User: What chemical problem does this site on the Mesorhizobium YozE family protein pose for an antibody Fv?

Target: MTFNEFITSRRVVDNPYGDFIKQAQGDQCFPAIENWEQIVEYIRDRRLRRGATAAALTVWRHYLSKTRLN

Starting design: VH: QVQLVQSGAEVKKTGSSVKVSCKASGYSGLPPQFHWVRQAPGQALEWMGHFFTYSGEAKYNDKFKGRVTLTVDRSMSTAYMELSSLRSEDTAMYYCKTDSDGRLYWGQGTMVTVSS VL: DIVMTQSPDSLAVSLGERATINCKSSQSLYASSGGKSLITWYQQKPGQPPKLLIYWASNRASGVPDRFSGSGSGTDFTLTISSLQAEDVAVYYCQNPVKYPLTFGQGTKVEIK

Expert: The site is largely helical and polar, with acidic side chains lying close to arginines. A binder has to cover it while replacing lost water with hydrogen bonds and negotiating both kinds of charge. Every structure and binding effect here comes from computation, with nothing measured in an assay.

Numbering is sequential along each chain. H: and L: mark the binder's heavy and light chains, and target residues have no prefix. Each round is compared with the parent sequence, the best design so far.

User: Should I expect H:R103K/L:L29F to leave binding intact, or change it?

Expert: Leave it intact, by prediction, so the parent sequence stays. In CDR-H3, the arginine grazes Q28 and C29, and lysine keeps the charge while grazing only C29. In CDR-L1, leucine and phenylalanine both just brush E5. Such marginal contacts probably leave little to gain or lose.

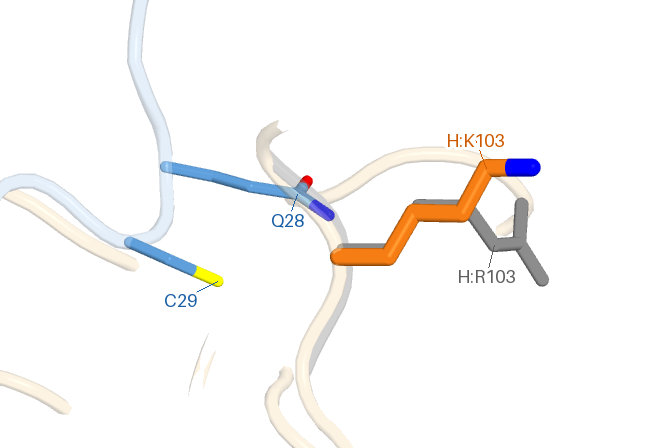
H:R103K beside Q28 and C29, with the old side chain gray, the new one orange and target residues blue. Here and below, any dashes link polar atoms that lie close in one sampled model; the text counts only contacts that most of the models share.

User: How does H:S28T change binding?

Expert: Predicted binding stays about level, and the mutation is not kept. This CDR-H1 serine hydrogen-bonds to R47. Threonine also carries a hydroxyl and makes the same bond, with no apparent benefit from its extra methyl.

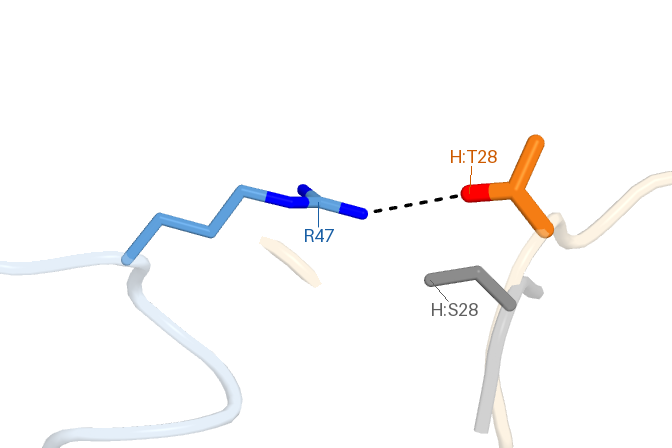
H:S28T beside R47.

User: Does H:Y54E/L:S28D cost us anything?

Expert: Yes, predicted binding falls, and the pair is dropped. The CDR-H2 tyrosine rests against E41, while the CDR-L1 serine skims E5. The variant has no reliable pose, so its contacts are unknown. Each mutation puts an acid near a target glutamate, making repulsion plausible, but either could be responsible.

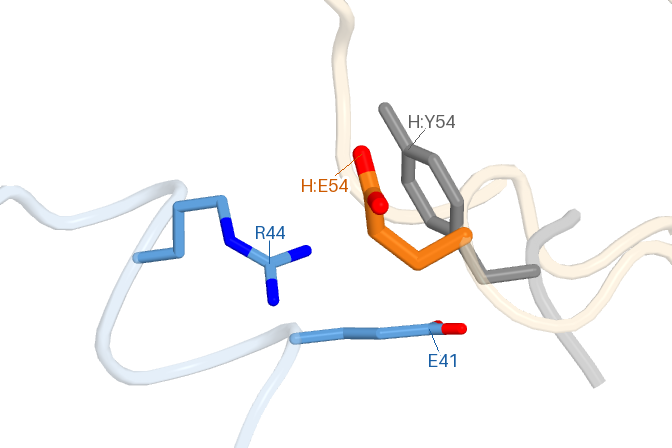
H:Y54E beside E41 and R44.

User: Would L:K36E/L:P97Y preserve binding or shift it?

Expert: Shift it for the worse, in the prediction, so the parent sequence stands. L:K36 in CDR-L1 has a backbone hydrogen bond with T8, and L:P97 in CDR-L3 lightly touches A32. The variant's placement is uncertain. Reversing a charge or replacing a compact proline with a large ring could each unsettle a loop.

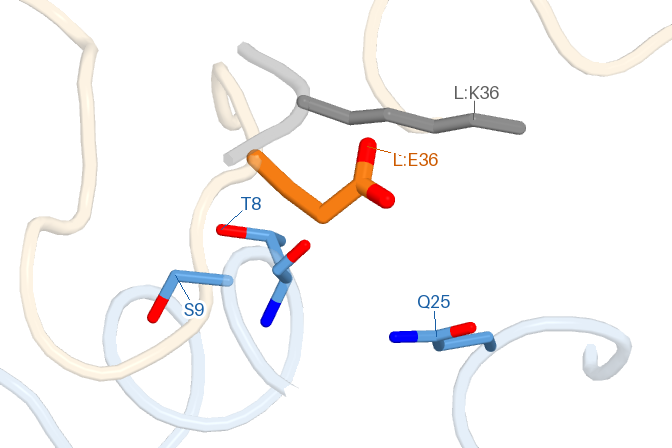
L:K36E near T8, S9 and Q25, with the variant laid onto the earlier design's pose.

User: What does L:P97T/L:Y100P do to binding?

Expert: It boosts predicted binding greatly, and this becomes the parent sequence. Before, L:P97 brushes A32 and L:Y100 lies against E34. Afterward, neither CDR-L3 position holds a consistent target contact. L:V98 also loses its packing against N4, and L:K99 its salt bridge with E5.

The contacts don't explain the gain. Moving the proline may reshape the loop so that the rest of the Fv sits better, but neither mutation can be credited alone.

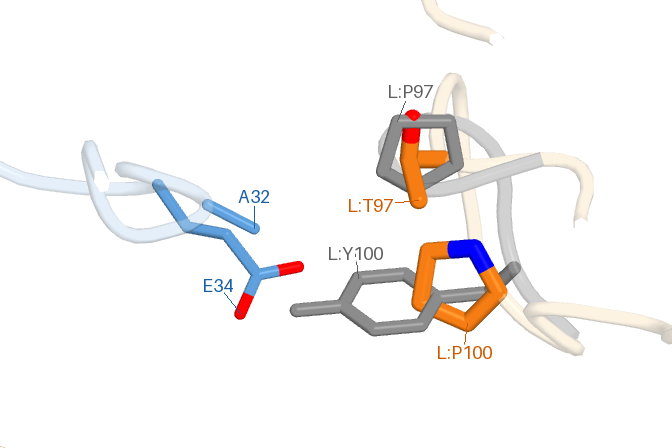
L:P97T/L:Y100P near A32 and E34.

User: Is there a price for H:L104F/L:G35D?

Expert: Yes, binding is predicted to weaken, and neither mutation stays. Phenylalanine in CDR-H3 sits against C29 just as leucine does. In CDR-L1, glycine skims T8 and S9, whereas aspartate makes no lasting contact, and neighboring L:K36 loses its backbone hydrogen bond with T8. That hints at a disturbed light-chain loop, though the larger ring may contribute.

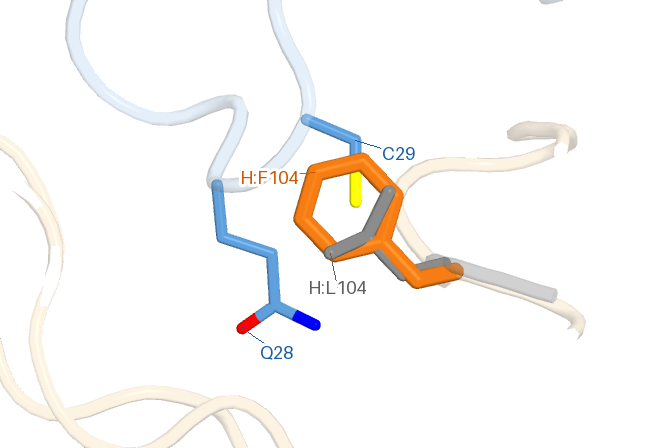
H:L104F beside Q28 and C29.

User: Should binding hold or change with H:G102H/L:L38V?

Expert: Change, with a large predicted loss, so the pair is discarded. H:G102 in CDR-H3 forms a backbone hydrogen bond with Q28, and L:L38 in CDR-L1 nestles against N4, E5 and T8. No dependable pose emerges for the variant. Histidine may crowd a close approach, while the shorter valine may fall short of the target helix.

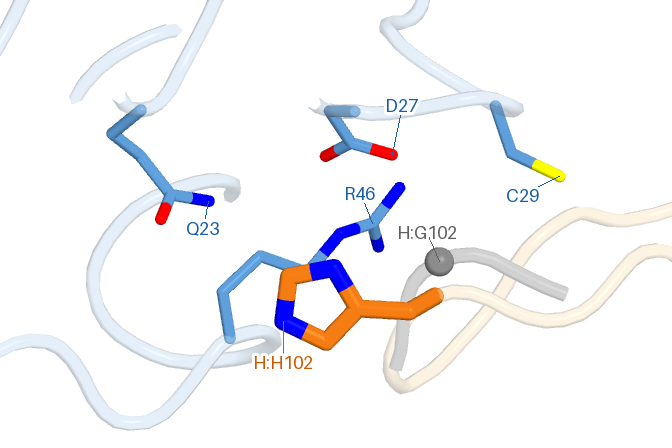
H:G102H among Q23, D27, C29 and R46.

User: Briefly, how does H:S100R affect binding?

Expert: It erodes predicted binding and is not carried forward. In the parent sequence, this CDR-H3 serine hydrogen-bonds to D45. Arginine lies against D45 and forms a salt bridge with it, but also brings positive charge close to R47. That repulsion, perhaps with the cost of fitting a long side chain, seems to outweigh the attraction.

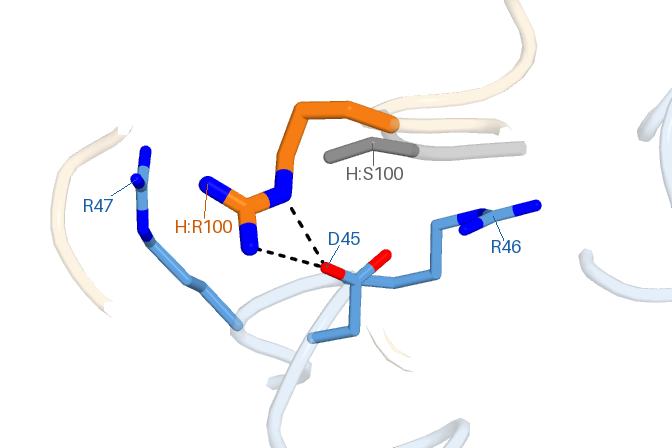
H:S100R beside D45, R46 and R47.

User: Do we give up any binding with L:G35S?

Expert: No, predicted binding holds, without a gain that would change the parent sequence. Serine settles against T8 and S9, which glycine only grazes. However, L:S32 loses a hydrogen bond to S9 and L:K36 its packing against T8, while H:D101 no longer sits near the like charge of D45. These changes seem to cancel.

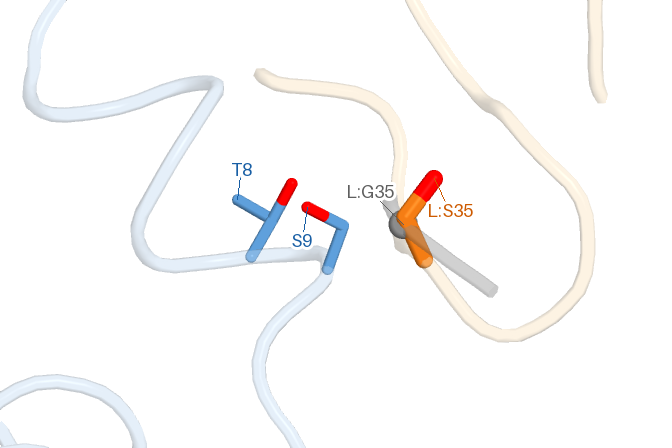
L:G35S beside T8 and S9.

User: Will L:Y55L leave binding alone or alter it?

Expert: Alter it, much for the worse by prediction, so tyrosine stays. This framework residue just before CDR-L2 lies against D27 and Q28. With leucine, the complex cannot be placed with confidence. Hydrophobicity alone appears insufficient, suggesting that the target loop needs tyrosine's broad ring, its hydroxyl or both.

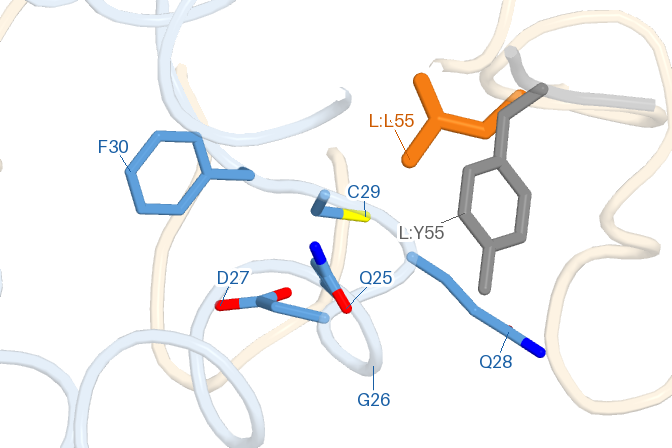
L:Y55L beside the target stretch from Q25 to F30.

User: And what is the effect of L:Y55D?

Expert: It sharply erodes predicted binding and is dropped. Again the tyrosine that meets D27 and Q28 is gone, and no trustworthy pose results. Aspartate might repel D27, but neutral leucine also fares badly, so losing the tyrosine is the simpler shared explanation.

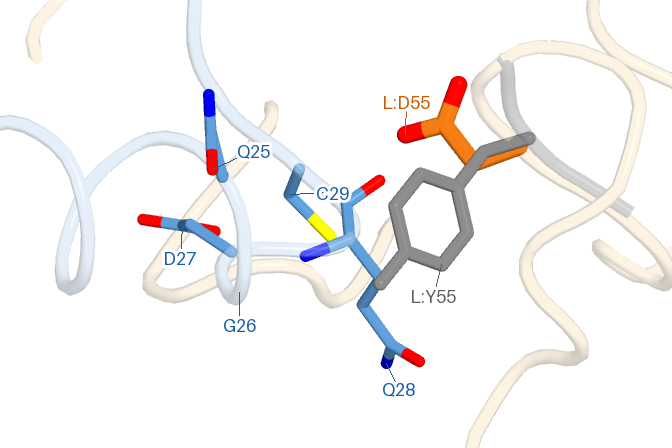
L:Y55D near the target stretch from Q25 to C29, with the variant laid onto the earlier design's pose.

User: Does H:P32L cost any binding?

Expert: No, it gains predicted binding and becomes the parent sequence. Proline in CDR-H1 rests only against D45. Leucine reaches P31, E41, Y42 and D45, and adds a backbone hydrogen bond with D45. It probably fills space that proline leaves open, and unlike proline it has a backbone NH to offer.

Nearby, H:F52 gains packing against P31 and E41, and H:Y54 a backbone hydrogen bond with E41. H:S100 loses its bond to D45, but the like-charge approaches of H:E57 to E34 and H:D101 to D45 disappear too.

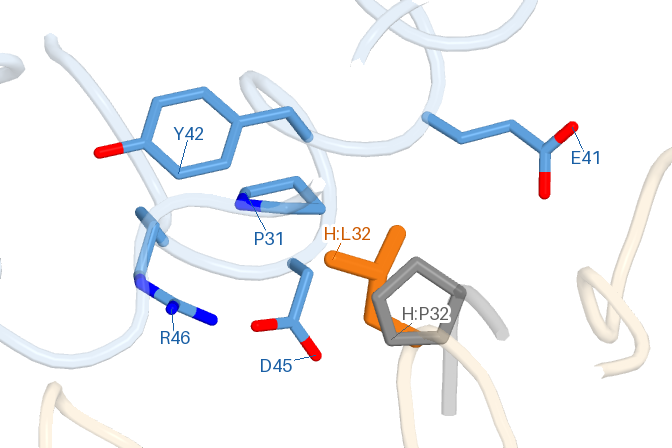
H:P32L among P31, E41, Y42, D45 and R46.

User: Should I expect H:Y54R/H:E57Q to maintain binding or move it?

Expert: Move it for the better, as modelled, and both CDR-H2 mutations enter the parent sequence. Arginine keeps tyrosine's backbone hydrogen bond with E41 and its packing against E41 and R44, despite sharing R44's charge. Glutamine retains glutamate's hydrogen bonds to N35 and Q38, adds one to E37 and lies against Q38.

An amide can donate hydrogen bonds where a carboxylate cannot, and both mutations make the loop less negative beside an acidic helix. That plausibly helps, although their separate contributions are unknown.

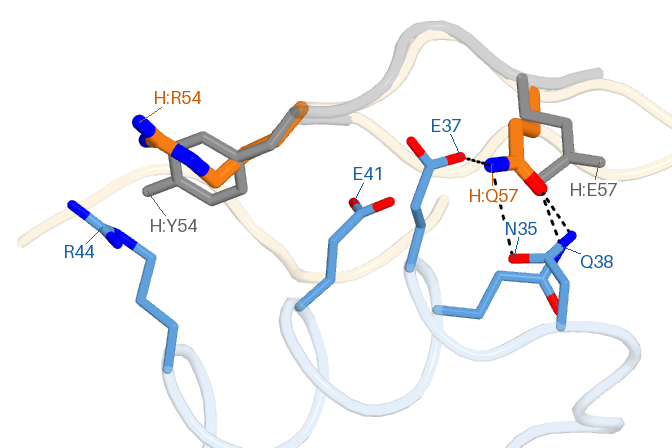
H:Y54R/H:E57Q beside N35, E37, Q38, E41 and R44.

User: How does binding respond to H:Q57A/L:P100S?

Expert: It weakens in the prediction, so the parent sequence stands. Alanine gives up the hydrogen bonds to N35, E37 and Q38 and merely brushes Q38. At L:100, proline and serine both skim E34. H:K59 gains packing against E34, but H:L32 loses its backbone bond with D45 and L:A31 its packing against E5. The missing amide is a likely cause, though CDR-L3 may also miss its proline.

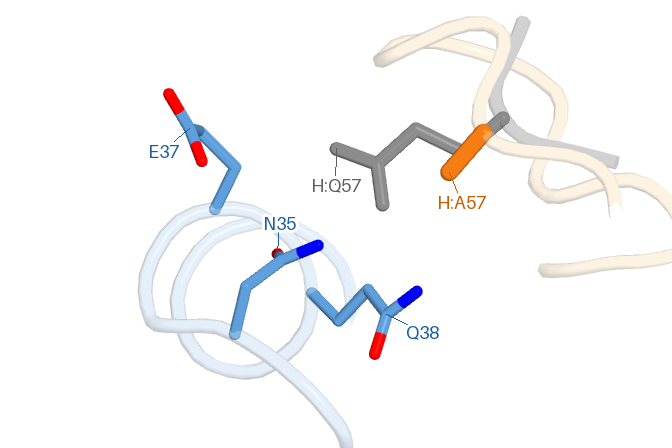
H:Q57A beside N35, E37 and Q38.

User: Is any binding lost with H:L30F/H:G102S?

Expert: No, computed binding is about the same, and the pair is not adopted. Either residue at H:30 only grazes D45. H:G102 now makes just glancing contacts from D27 to C29 and with R46, whereas serine rests against D27, hydrogen-bonds to it and forms a backbone bond with Q28. H:S28 also gains a backbone bond with R47. The added contacts bring no clear benefit, but a small side chain apparently fits at H:102.

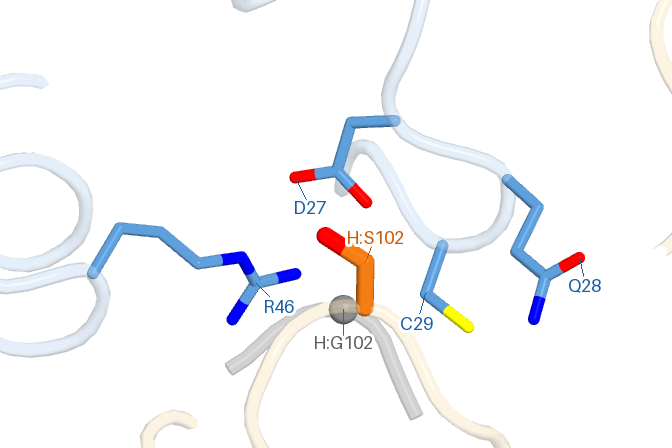
H:G102S beside D27, Q28, C29 and R46.

User: Does L:S33G keep binding intact, or change it?

Expert: It keeps predicted binding intact, and the parent sequence stays. Both serine and glycine at this CDR-L1 position are barely within reach of S9. L:S32 loses its hydrogen bond to S9, as it does with L:G35S, which suggests that bond is dispensable.

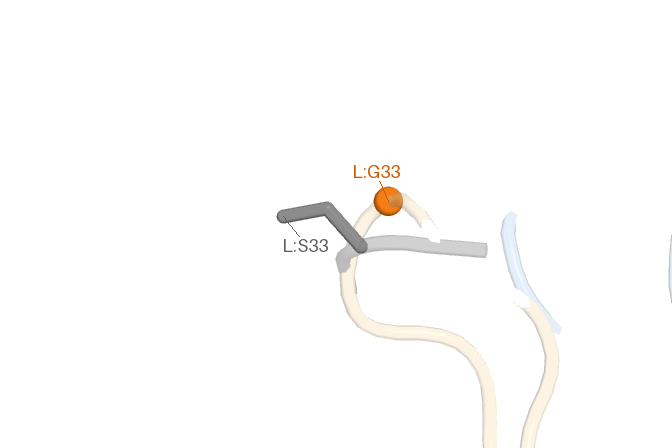
L:S33G, with no target residue close enough to be drawn.

User: What does H:S28T do in the current parent sequence?

Expert: It leaves predicted binding as is and is not kept. Threonine preserves serine's hydrogen bond to R47 and adds a backbone one. As before, either small hydroxyl side chain seems to serve.

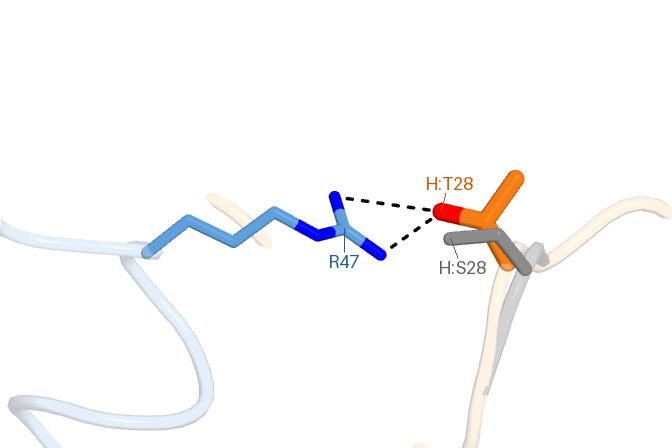
H:S28T beside R47.

User: Which design comes out best overall?

Expert: The one carrying H:P32L/H:Y54R/H:E57Q and L:P97T/L:Y100P. Its predicted binding is far better than the starting design's, and its interface is modelled with confidence.

Final design: VH: QVQLVQSGAEVKKTGSSVKVSCKASGYSGLPLQFHWVRQAPGQALEWMGHFFTRSGQAKYNDKFKGRVTLTVDRSMSTAYMELSSLRSEDTAMYYCKTDSDGRLYWGQGTMVTVSS VL: DIVMTQSPDSLAVSLGERATINCKSSQSLYASSGGKSLITWYQQKPGQPPKLLIYWASNRASGVPDRFSGSGSGTDFTLTISSLQAEDVAVYYCQNTVKPPLTFGQGTKVEIK

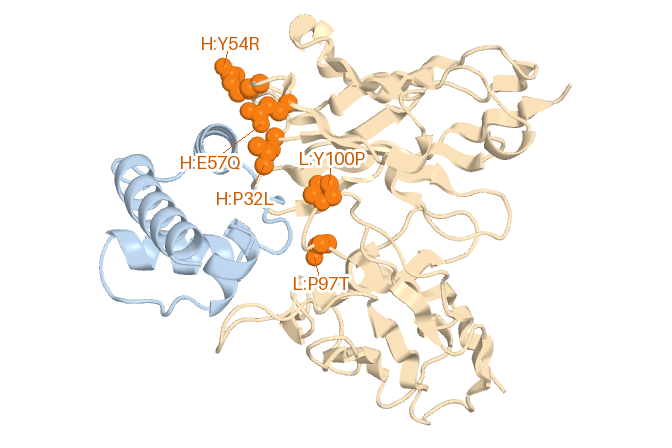
The whole final complex, with the target pale blue, the binder pale orange and side chains that differ from the start as orange spheres.

User: So what does this target want from a binder?

Expert: Around the helix bearing E41 and D45, the predictions favor hydrophobic packing edged with hydrogen bonds. Leucine at H:32 and the ring of H:F52 supply the packing. Glutamine at H:57, introduced together with arginine at H:54, bonds to N35, E37 and Q38. H:K59 pairs with E34, H:D99 pairs with R46, and a small hydroxyl at H:28 meets R47.

On the light chain, they strongly favor tyrosine at L:55 against Q28. The hydrophobic L:L38 and L:W56 cover T8 and its surroundings, alongside the backbone bond from L:K36. CDR-L3 does best with L:T97 and L:P100 together, possibly for reasons of shape.

The predictions argue against leucine or aspartate at L:55 and arginine at H:100. With less certainty, because those mutations come in pairs, they discourage new acids in CDR-H2 or CDR-L1, bulk at H:102, and shorter side chains at H:57 or L:38. An added hydrogen bond or salt bridge is no guarantee of better predicted binding here, so each needs weighing against nearby charges and the contacts it displaces.